User: The target is a bacterial GntR family transcriptional regulator.

Target sequence: MSTNDDTLAALRIETPPITLREIALQRMRRAIISGLFGPGTRLVERTLCDHLGVSRSVIREVIRHMEAEGLVEMLPKHGPIVAPLEWDVARQIYDIRAALETTAVADCARVANDEVKAELRKALDELDQTSRQNSPLGILDATTDFYRVIFHTGGHTIAWEIVERLNSRISRLRVMTLSTANRTVSGPAQIREIFTGIENNNPEAAAAACRAHIAAATTIAEGILANK

Starting minibinder sequence: MTKKEKFEFAEKILDVGFDIAKDGTDKQFEDIMIAVLKQIKEKLPDIDDDFIMSLYFEFHKVMDKPIDEGKKEMKEFLKKLLKKQ

A model of the two together, with the target as the first chain:
């Protein structure tokens, strides 16, 4: 009875090695998000091929993936550049985040069961670890995992697609924000307050904590970008 | 700054980065080296994006090597890169 199913399973690639494309993407994303490759930096395909030791088709796929994430912008005459970010644009992104995230958090708090709460607690454990390591990139990854559970639990999967893309556009700014004045501690602490609201099935407390978290992040981000 | 002064500054910062990172995880090593490269970019105003990209990608080639070997190879690469400016 299992012969046909075993044959089909044997054709699957379940644990492939990390591809050159994945390595190239990881290195490019990290350089952009950290700010090493600054806004407006031109991403010349031949130069990247030479540095990364990969084909042009691999580099094109990497650039397209980063464009879909909002890290790269295609200019008609100049080709791909690291996407610039102005405060007026970032402010609008924070406003949209506040609206969508507070709604998702409140709805998640209404319906979260013990399994959802356990999944969120696991994401918080990772957040605590990255906070102790003083790792802004790790904090962003753990925060993403936390919010993904929240949006899916509340039935906001379309809003999650929007929020995830917008967060990618400001990911460099979010790293800069986390690198200021103890934010690798205070940011995670505010996310824990959101969880407390969800754990208690208290939509109003969860939403208020979420608004406070985004407002604090917005204020710090304004200090970084608007005064330039 | 002269080429010699640029090399000595960048060399010193790279050495400090390798020394700080030697007992850390691969992830910590990369984060420290990114910070080092950002310092070089900030402090050497004649350096363009391609120079910084070249150093970043060269670091990944030496990352898994013994610390002393990695330092040596990065210094040799830095010297070549500055000659081409």
């Amino acid at each position: 009875m299992s012969t046909n199913d075993d044959t089909l399973a044997a054709l699957r690639i379940e644990t492939p090695p990390i591809t050159l494309r994945e390595i190239a993407l990881q290195r490019m994303r990290r350089a952009i998000i950290s700010g090493l490759f600054g806004p407006g930096t031109r991403l010349v395909e031949r130069t990247l091929c030479d540095h990364l030791g990969v084909s042009r088709s691999v580099i094109r796929e990497v650039i397209r993936h980063m464009e879909a994430e909002g890290l790269v912008e295609m200019l008609p005459k100049h080709g791909p550049i690291v996407a610039p970010l102005e405060w007026d644009v970032a402010r609008q992104i924070y406003d949209i985040r506040a609206a969508l995230e507070t709604t998702a958090v409140a709805d998640c708090a209404r319906v979260a069961n013990d399994e959802v709460k356990a999944e969120l607690r696991k994401a918080l454990d990772e957040l605590d670890q990255t906070s102790r390591q003083n790792s802004p990139l790790g904090i962003l990854d753990a925060t993403t995992d936390f919010y993904r559970v929240i949006f899916h639990t509340g039935g906001h999967t379309i809003a999650w697609e929007i929020v995830e893309r917008l967060n990618s556009r400001i990911s460099r700014l979010r790293v800069m924000t986390l690198s200021t004045a103890n934010r690798t501690v205070s940011g995670p602490a505010q996310i824990r307050e959101i969880f407390t609201g969800i754990e208690n099935n208290n939509p109003e407390a969860a939403a208020a904590a979420c608004r406070a978290h985004i407002a604090a992040a917005t204020t710090i981000a304004e200090g970084i970008l608007a005064n330039k | 700054m002269t080429k010699k002064e640029k090399f000595e500054f960048a060399e010193k910062i790279l050495d400090v980065g390798f020394d700080i990172a030697k007992d850390g995880t691969d992830k910590q090593f990369e984060d420290i080296m990114i910070a080092v490269l950002k310092q070089i970019k900030e402090k050497l105003p004649d350096i363009d994006d391609d120079f910084i990209m070249s150093l970043y990608f060269e670091f990944h080639k030496v990352m898994d090597k013994p610390i002393d070997e990695g330092k040596k190879e990065m210094k040799e690469f830095l010297k070549k890169l500055l000659k081409k400016q």

Expert: Every structure and binding change discussed here is a computational prediction rather than an experimental observation.

User: Does the candidate with D49E, Y56A and K61E lose affinity for the target?

Expert: Yes, predicted affinity falls sharply, and no reliable binding arrangement emerges. In the starting design, our reference, binder Tyr56 lies against target Arg27, Ala31, Leu36 and Phe37, while binder Asp49 hydrogen-bonds to target Thr41. Removing the ring probably leaves a gap, though its effect cannot be separated from the other mutations.

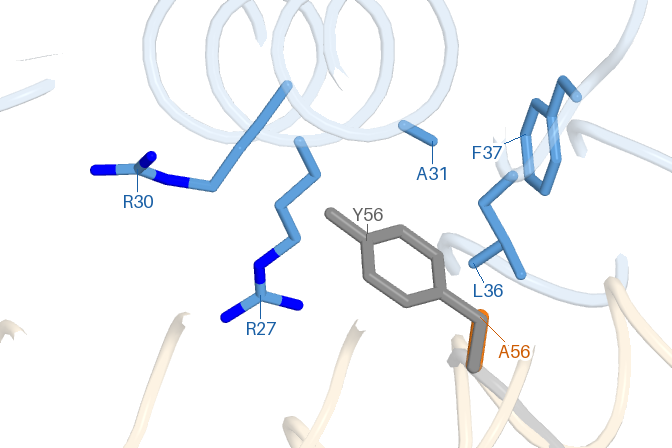
Y56A is overlaid on the reference pose near target Arg27, Ala31, Leu36 and Phe37, with the old side chain gray, the new one orange and target residues blue. Dashes in these pictures mark polar contacts in a single prediction; the text counts only contacts that most of the models share.

User: Assume E30L, L37V and M53K are introduced. Is binding predicted to drop?

Expert: Yes, it is predicted to drop steeply, leaving the binder's placement uncertain. In the reference, binder Glu30 forms a salt bridge with target Arg30, while binder Leu37 and Met53 meet target Leu36 and Phe37, respectively. Burying a charged lysine there could be costly, but any of these mutations may contribute.

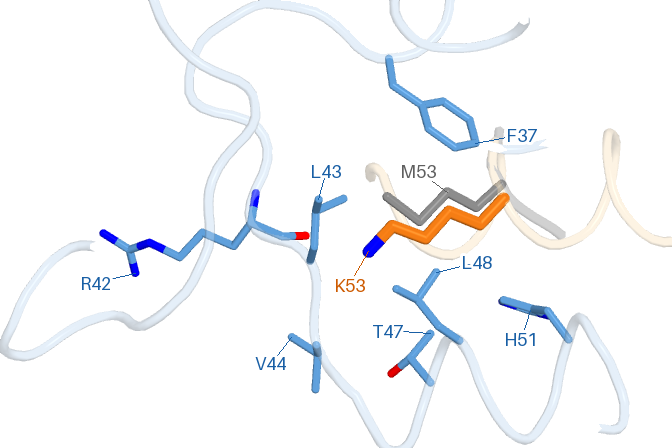
M53K is overlaid on the reference pose near target Phe37, Leu48 and His51.

User: Can you tell me whether K41R, D50S and H60L together improve affinity?

Expert: No, predicted affinity drops. Binder Arg41 preserves the hydrogen bond to target Leu36's backbone, and binder Leu60 still meets target Arg27. However, binder Ser50 loses aspartate's hydrogen bond to target His51, and binder Tyr56 loses its packing against target Arg27. Either loss might matter.

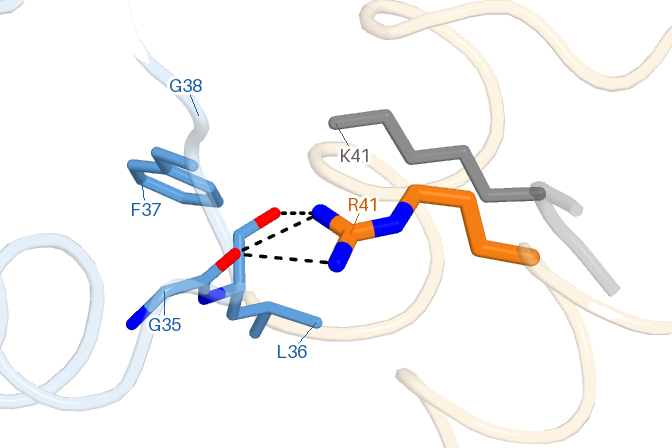
K41R is shown beside target Gly35, Leu36, Phe37 and Gly38.

User: Does I52F weaken or strengthen binding?

Expert: It greatly weakens predicted binding. Ile52, in the binder's third helix, rests against target Leu36, whereas phenylalanine only grazes that residue and target Phe37. Binder Glu30 and Ile34 also lose their packing against target Arg30, suggesting that the rigid ring fits poorly and shifts the binder.

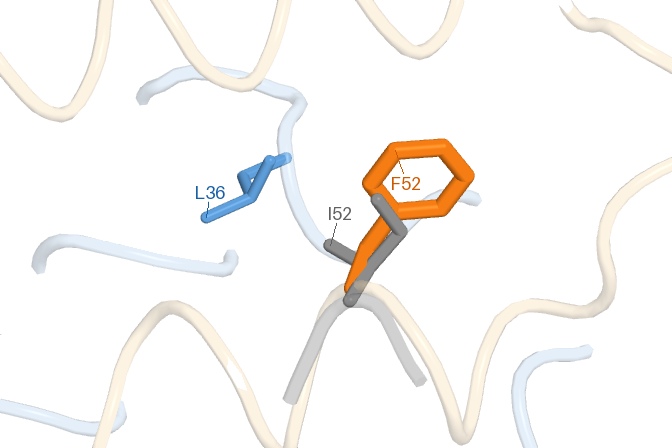
I52F is shown next to target Leu36.

User: Would E30D disrupt binding?

Expert: Yes, modelled binding is severely disrupted. This position in the binder's second helix keeps its salt bridge with target Arg30, but the shorter aspartate no longer lies snugly against the arginine. That small difference does not readily explain so large a drop.

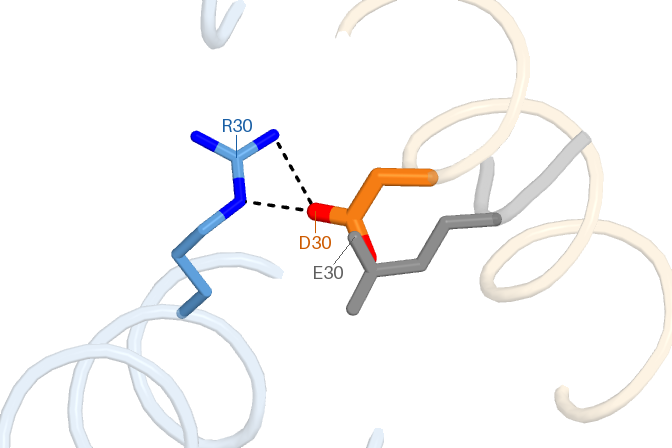
E30D is shown with target Arg30.

User: Explain how K38L changes binding.

Expert: It boosts predicted binding, and this candidate becomes the reference. Binder Lys38 hydrogen-bonds to the backbone of target Ser34 and touches target Leu36; leucine keeps only the nonpolar contact, which it may make with a smaller cost for shedding water. Elsewhere, binder Lys27 gains a salt bridge with target Asp141, and binder Asp31 meets target Leu137 while approaching Asp141's like charge. Binder Glu30 releases target Arg30, so that pairing appears dispensable.

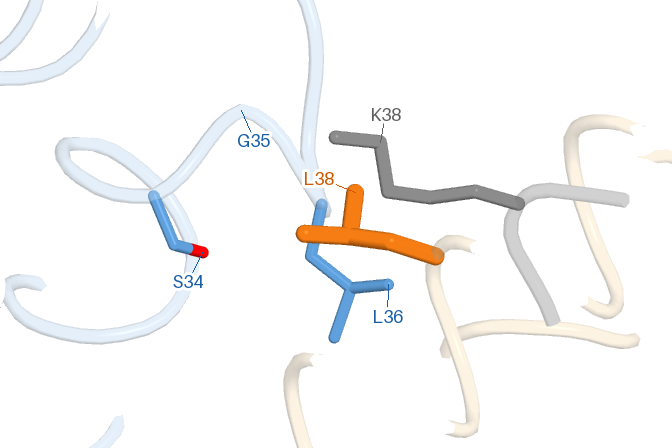
K38L is shown alongside target Ser34, Gly35 and Leu36.

User: Does the I20M candidate lose affinity?

Expert: No, predicted affinity is essentially preserved, and the reference stays. Neither side chain at this position in the binder's first helix makes lasting contact with the target, which probably explains the indifference.

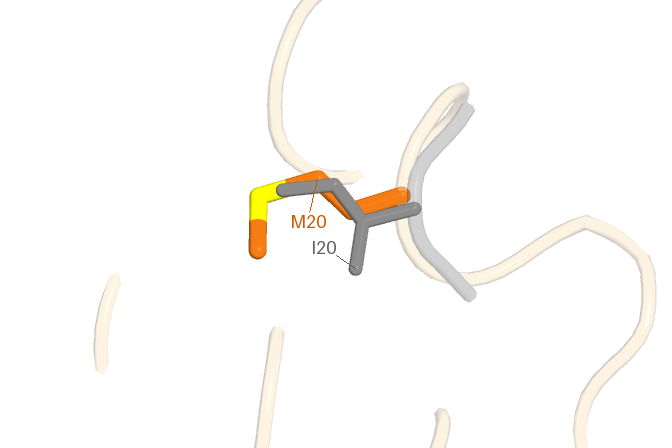
I20M is shown with no target residue close enough to draw.

User: Assume G24K, F29Y and V36A are introduced. Is binding predicted to drop?

Expert: No, it is predicted to rise, and these mutations join K38L in the new reference. Binder position 24 is in a loop, and 29 and 36 are in the second helix; none steadily engages the target before or after. Binder Leu38 does gain contact with target Ser34 and Gly35. The helix may settle differently, but no single mutation can be credited.

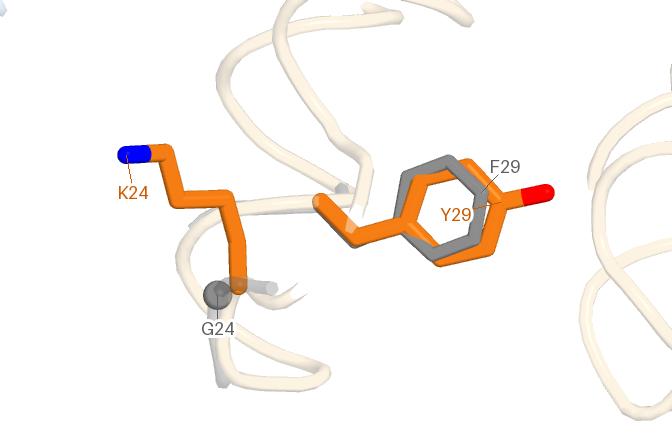
G24K and F29Y are shown with no target residue near enough to include.

User: Can you tell me whether F57I improves affinity?

Expert: No, computed affinity drops. Phe57, in the binder's third helix, spans target Phe37, Leu48, His51 and Leu52, while isoleucine reaches only His51 and Leu52. Binder Met53 picks up target Leu48 and His51, but binder Tyr56 loses target Phe37. The broad ring seems to fill this largely nonpolar patch better than a branched chain.

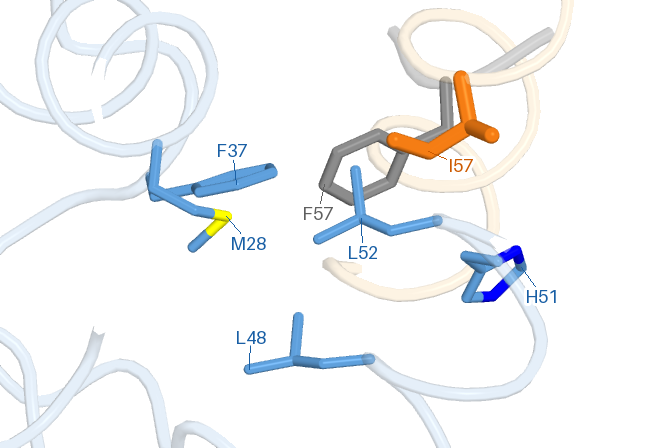
F57I is shown among target Met28, Phe37, Leu48, His51 and Leu52.

User: Do K41L, I52V and Y56F weaken or strengthen binding?

Expert: They weaken predicted binding drastically, and the complex cannot be modelled with confidence. Binder Lys41 hydrogen-bonds to the backbone of target Gly35 and Leu36, which a leucine side chain cannot do. Valine shortens binder Ile52 beside target Leu36, and phenylalanine lacks the hydroxyl linking binder Tyr56 to target Arg27's backbone. This candidate alone cannot show which change matters most.

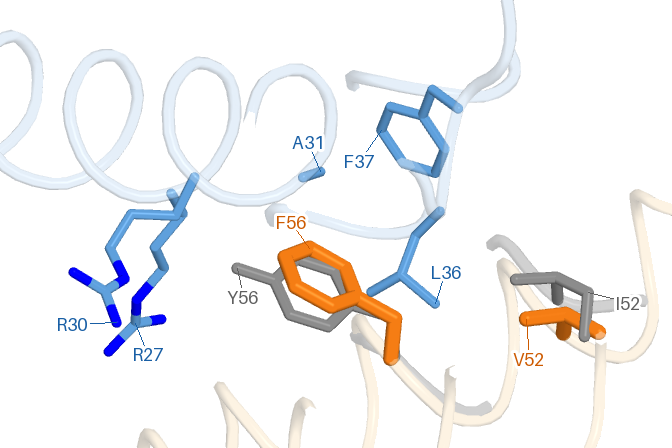
Y56F and I52V are shown near target Arg27, Ala31, Leu36 and Phe37.

User: Would Q28V, I52L and F57L disrupt binding?

Expert: Yes, a major disruption is predicted. Binder Leu52 loses isoleucine's contact with target Leu36, and binder Leu57 lacks the ring's reach to target Phe37 and Leu48. Binder position 28 only skims target Gln133 either way. Poorer nonpolar packing is a plausible shared cause.

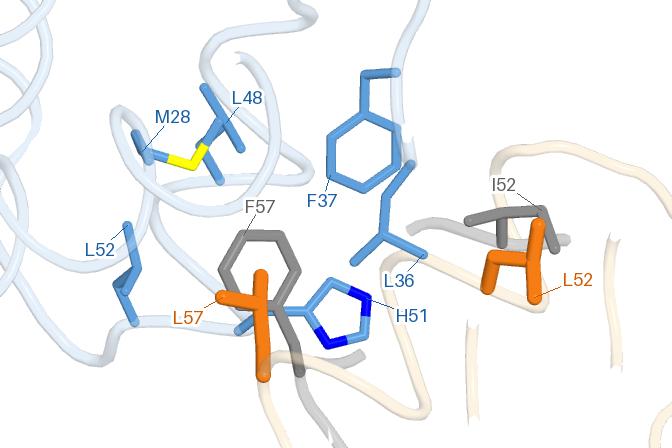
F57L and I52L are shown with target Leu36, Phe37, Leu48, His51 and Leu52.

User: Explain briefly how D49W changes binding.

Expert: It erodes predicted binding. Asp49, in the binder's third helix, hydrogen-bonds to target Thr41. Tryptophan still touches that threonine and also reaches target Phe37, but the hydrogen bond disappears. Extra nonpolar surface apparently does not compensate for losing a small polar partner.

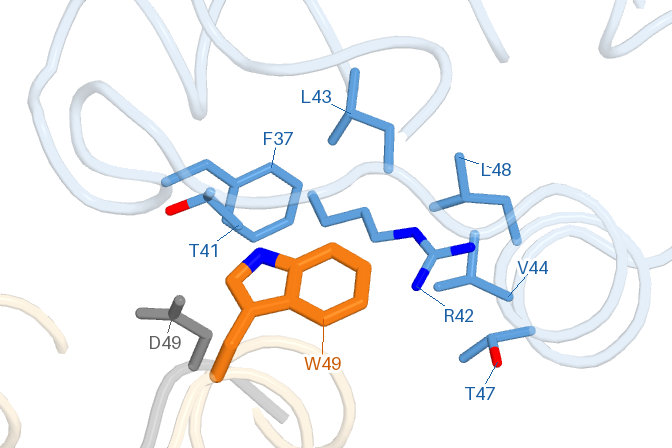
D49W is shown near target Phe37 and Thr41.

User: Does the I52M candidate lose affinity?

Expert: No, affinity is expected to stay about level, and the reference keeps Ile52. Methionine only brushes target Leu36, so loosening that contact need not be costly. This suggests that phenylalanine's difficulty here comes from bulk or rigidity, which a flexible chain avoids.

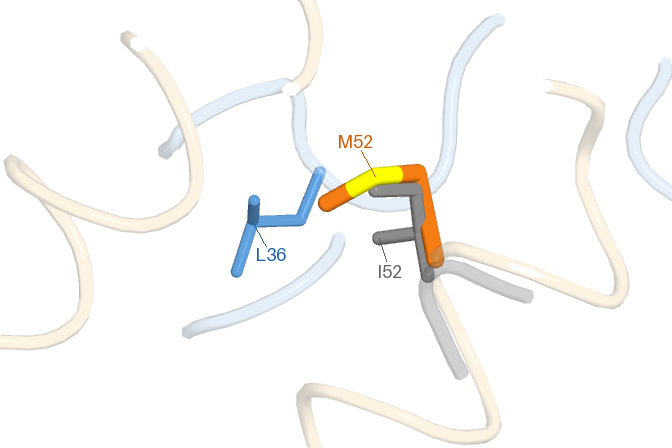
I52M is shown beside target Leu36.

User: Assume Y56F is introduced alone. Is binding predicted to drop?

Expert: No, it is predicted to stay about level, and the reference keeps Tyr56. The hydrogen bond to target Arg27's backbone goes, but the ring still nestles against target Arg27, Ala31, Leu36 and Phe37. The hydroxyl thus appears optional, and the earlier loss with K41L and I52V probably reflects those mutations or the combination.

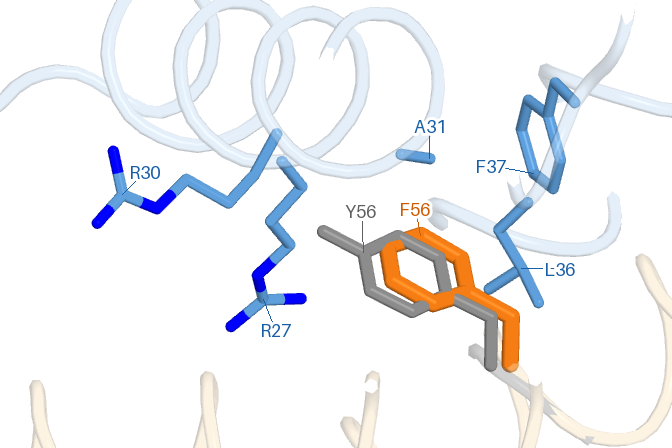
Y56F is shown among target Arg27, Ala31, Leu36 and Phe37.

User: Can you tell me whether Q28E, K41N and Y56E improve affinity?

Expert: No, predicted affinity plunges, with no dependable bound structure. Glutamate replaces binder Tyr56's ring with a charge beside nonpolar target residues, and binder Asn41 may be too short to reach the target backbone as lysine does. Binder Gln28 is peripheral, though the individual effects remain unresolved.

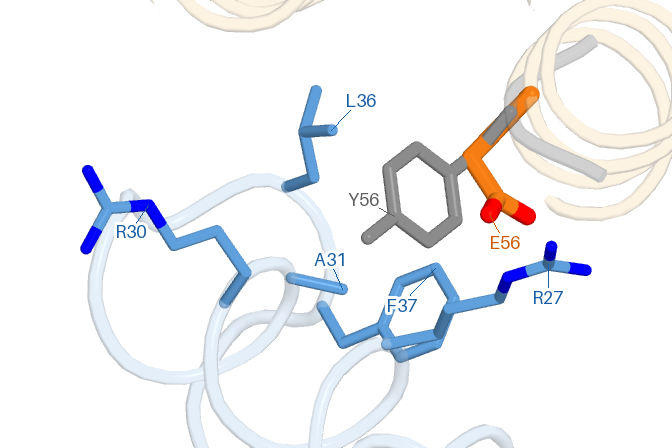
Y56E is overlaid on the reference pose beside target Arg27, Ala31, Leu36 and Phe37.

User: Do D31T, I34S and H60E weaken or strengthen binding?

Expert: They greatly weaken modelled binding. Binder Thr31 loses aspartate's salt bridge to target Arg30, and binder Ser34 gives up isoleucine's close fit against target Arg30, Leu36 and Leu137. Binder Lys27 also parts from target Asp141. New salt bridges from binder Glu30 and Glu60 to target Arg30 apparently cannot offset these losses.

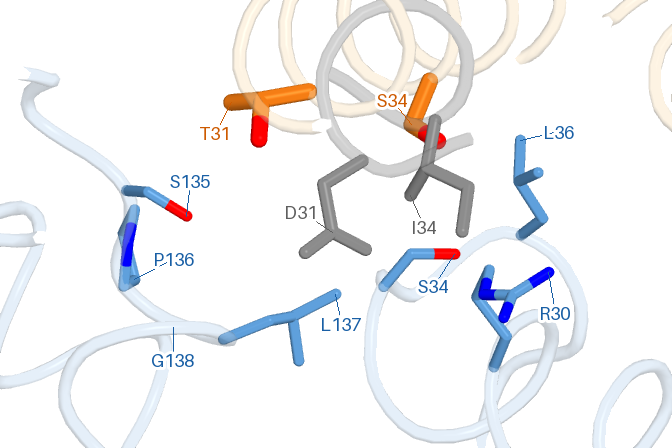
I34S and D31T are shown near target Arg30, Ser34, Leu36 and Leu137.

User: Would I34V, Y56H and F57L disrupt binding?

Expert: Yes, predicted binding suffers heavily. Binder Val34 keeps only glancing contact with the target, binder His56 loses target Arg27, and binder Leu57 loses target Phe37 and Leu48. Each side chain shrinks, so together they probably leave the interface underfilled.

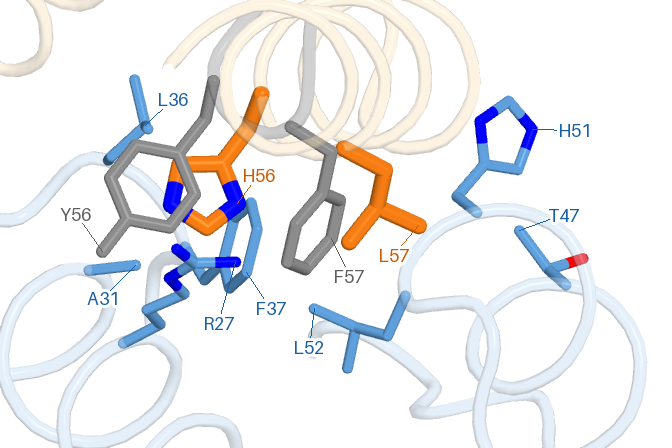
Y56H and F57L are shown with target Arg27, Leu36, Phe37, His51 and Leu52.

User: Explain how I34E changes binding.

Expert: It sharply erodes predicted binding. Binder Glu34 and Glu30 both gain salt bridges to target Arg30, but isoleucine's contacts with target Leu36 and Leu137 vanish. Covering those leucines seems more valuable than pairing with the nearby charge.

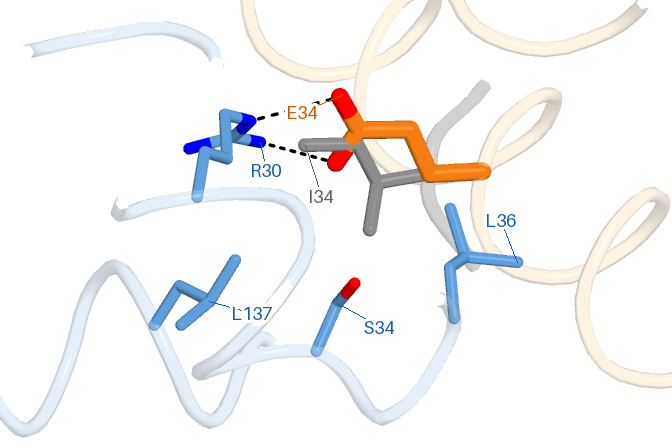
I34E is shown beside target Arg30, Ser34, Leu36 and Leu137.

User: Which design comes out best overall?

Expert: The reference carrying G24K, F29Y, V36A and K38L is predicted to bind far better than the starting design, with a confidently modelled interface.

Its sequence is: MTKKEKFEFAEKILDVGFDIAKDKTDKQYEDIMIAALLQIKEKLPDIDDDFIMSLYFEFHKVMDKPIDEGKKEMKEFLKKLLKKQ

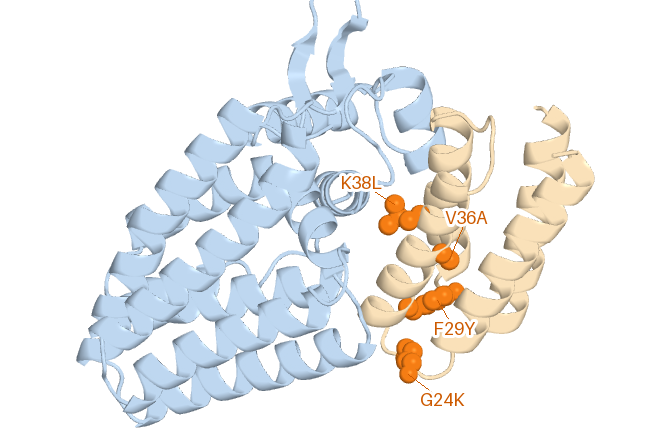
The whole final complex is shown with the target pale blue, the binder pale orange and side chains that differ from the start as orange spheres.

User: What does this target want from a binder?

Expert: The predictions favor a well-fitted nonpolar face, formed by the binder's second and third helices, around target Leu36 and Phe37. On the binder, that means tyrosine or phenylalanine at 56, phenylalanine at 57, isoleucine at 34, leucine at 38, and isoleucine or methionine at 52. Binder Leu37 and Met53 complete the face, though neither is varied alone.

Around it, the predictions favor binder Asp49 hydrogen-bonding to target Thr41. The best design also pairs binder Lys41 with the backbone of target Gly35 and Leu36, binder Asp31 with target Arg30, and binder Lys27 with target Asp141, although their separate contributions are unknown.

The predictions disfavor bulky rings at binder positions 49 and 52, a smaller aliphatic chain at 57, and aspartate at 30. Removing the ring at 56 also looks risky, though that evidence comes only from combined mutations. At binder position 34, they favor keeping nonpolar coverage even when a salt bridge is within reach.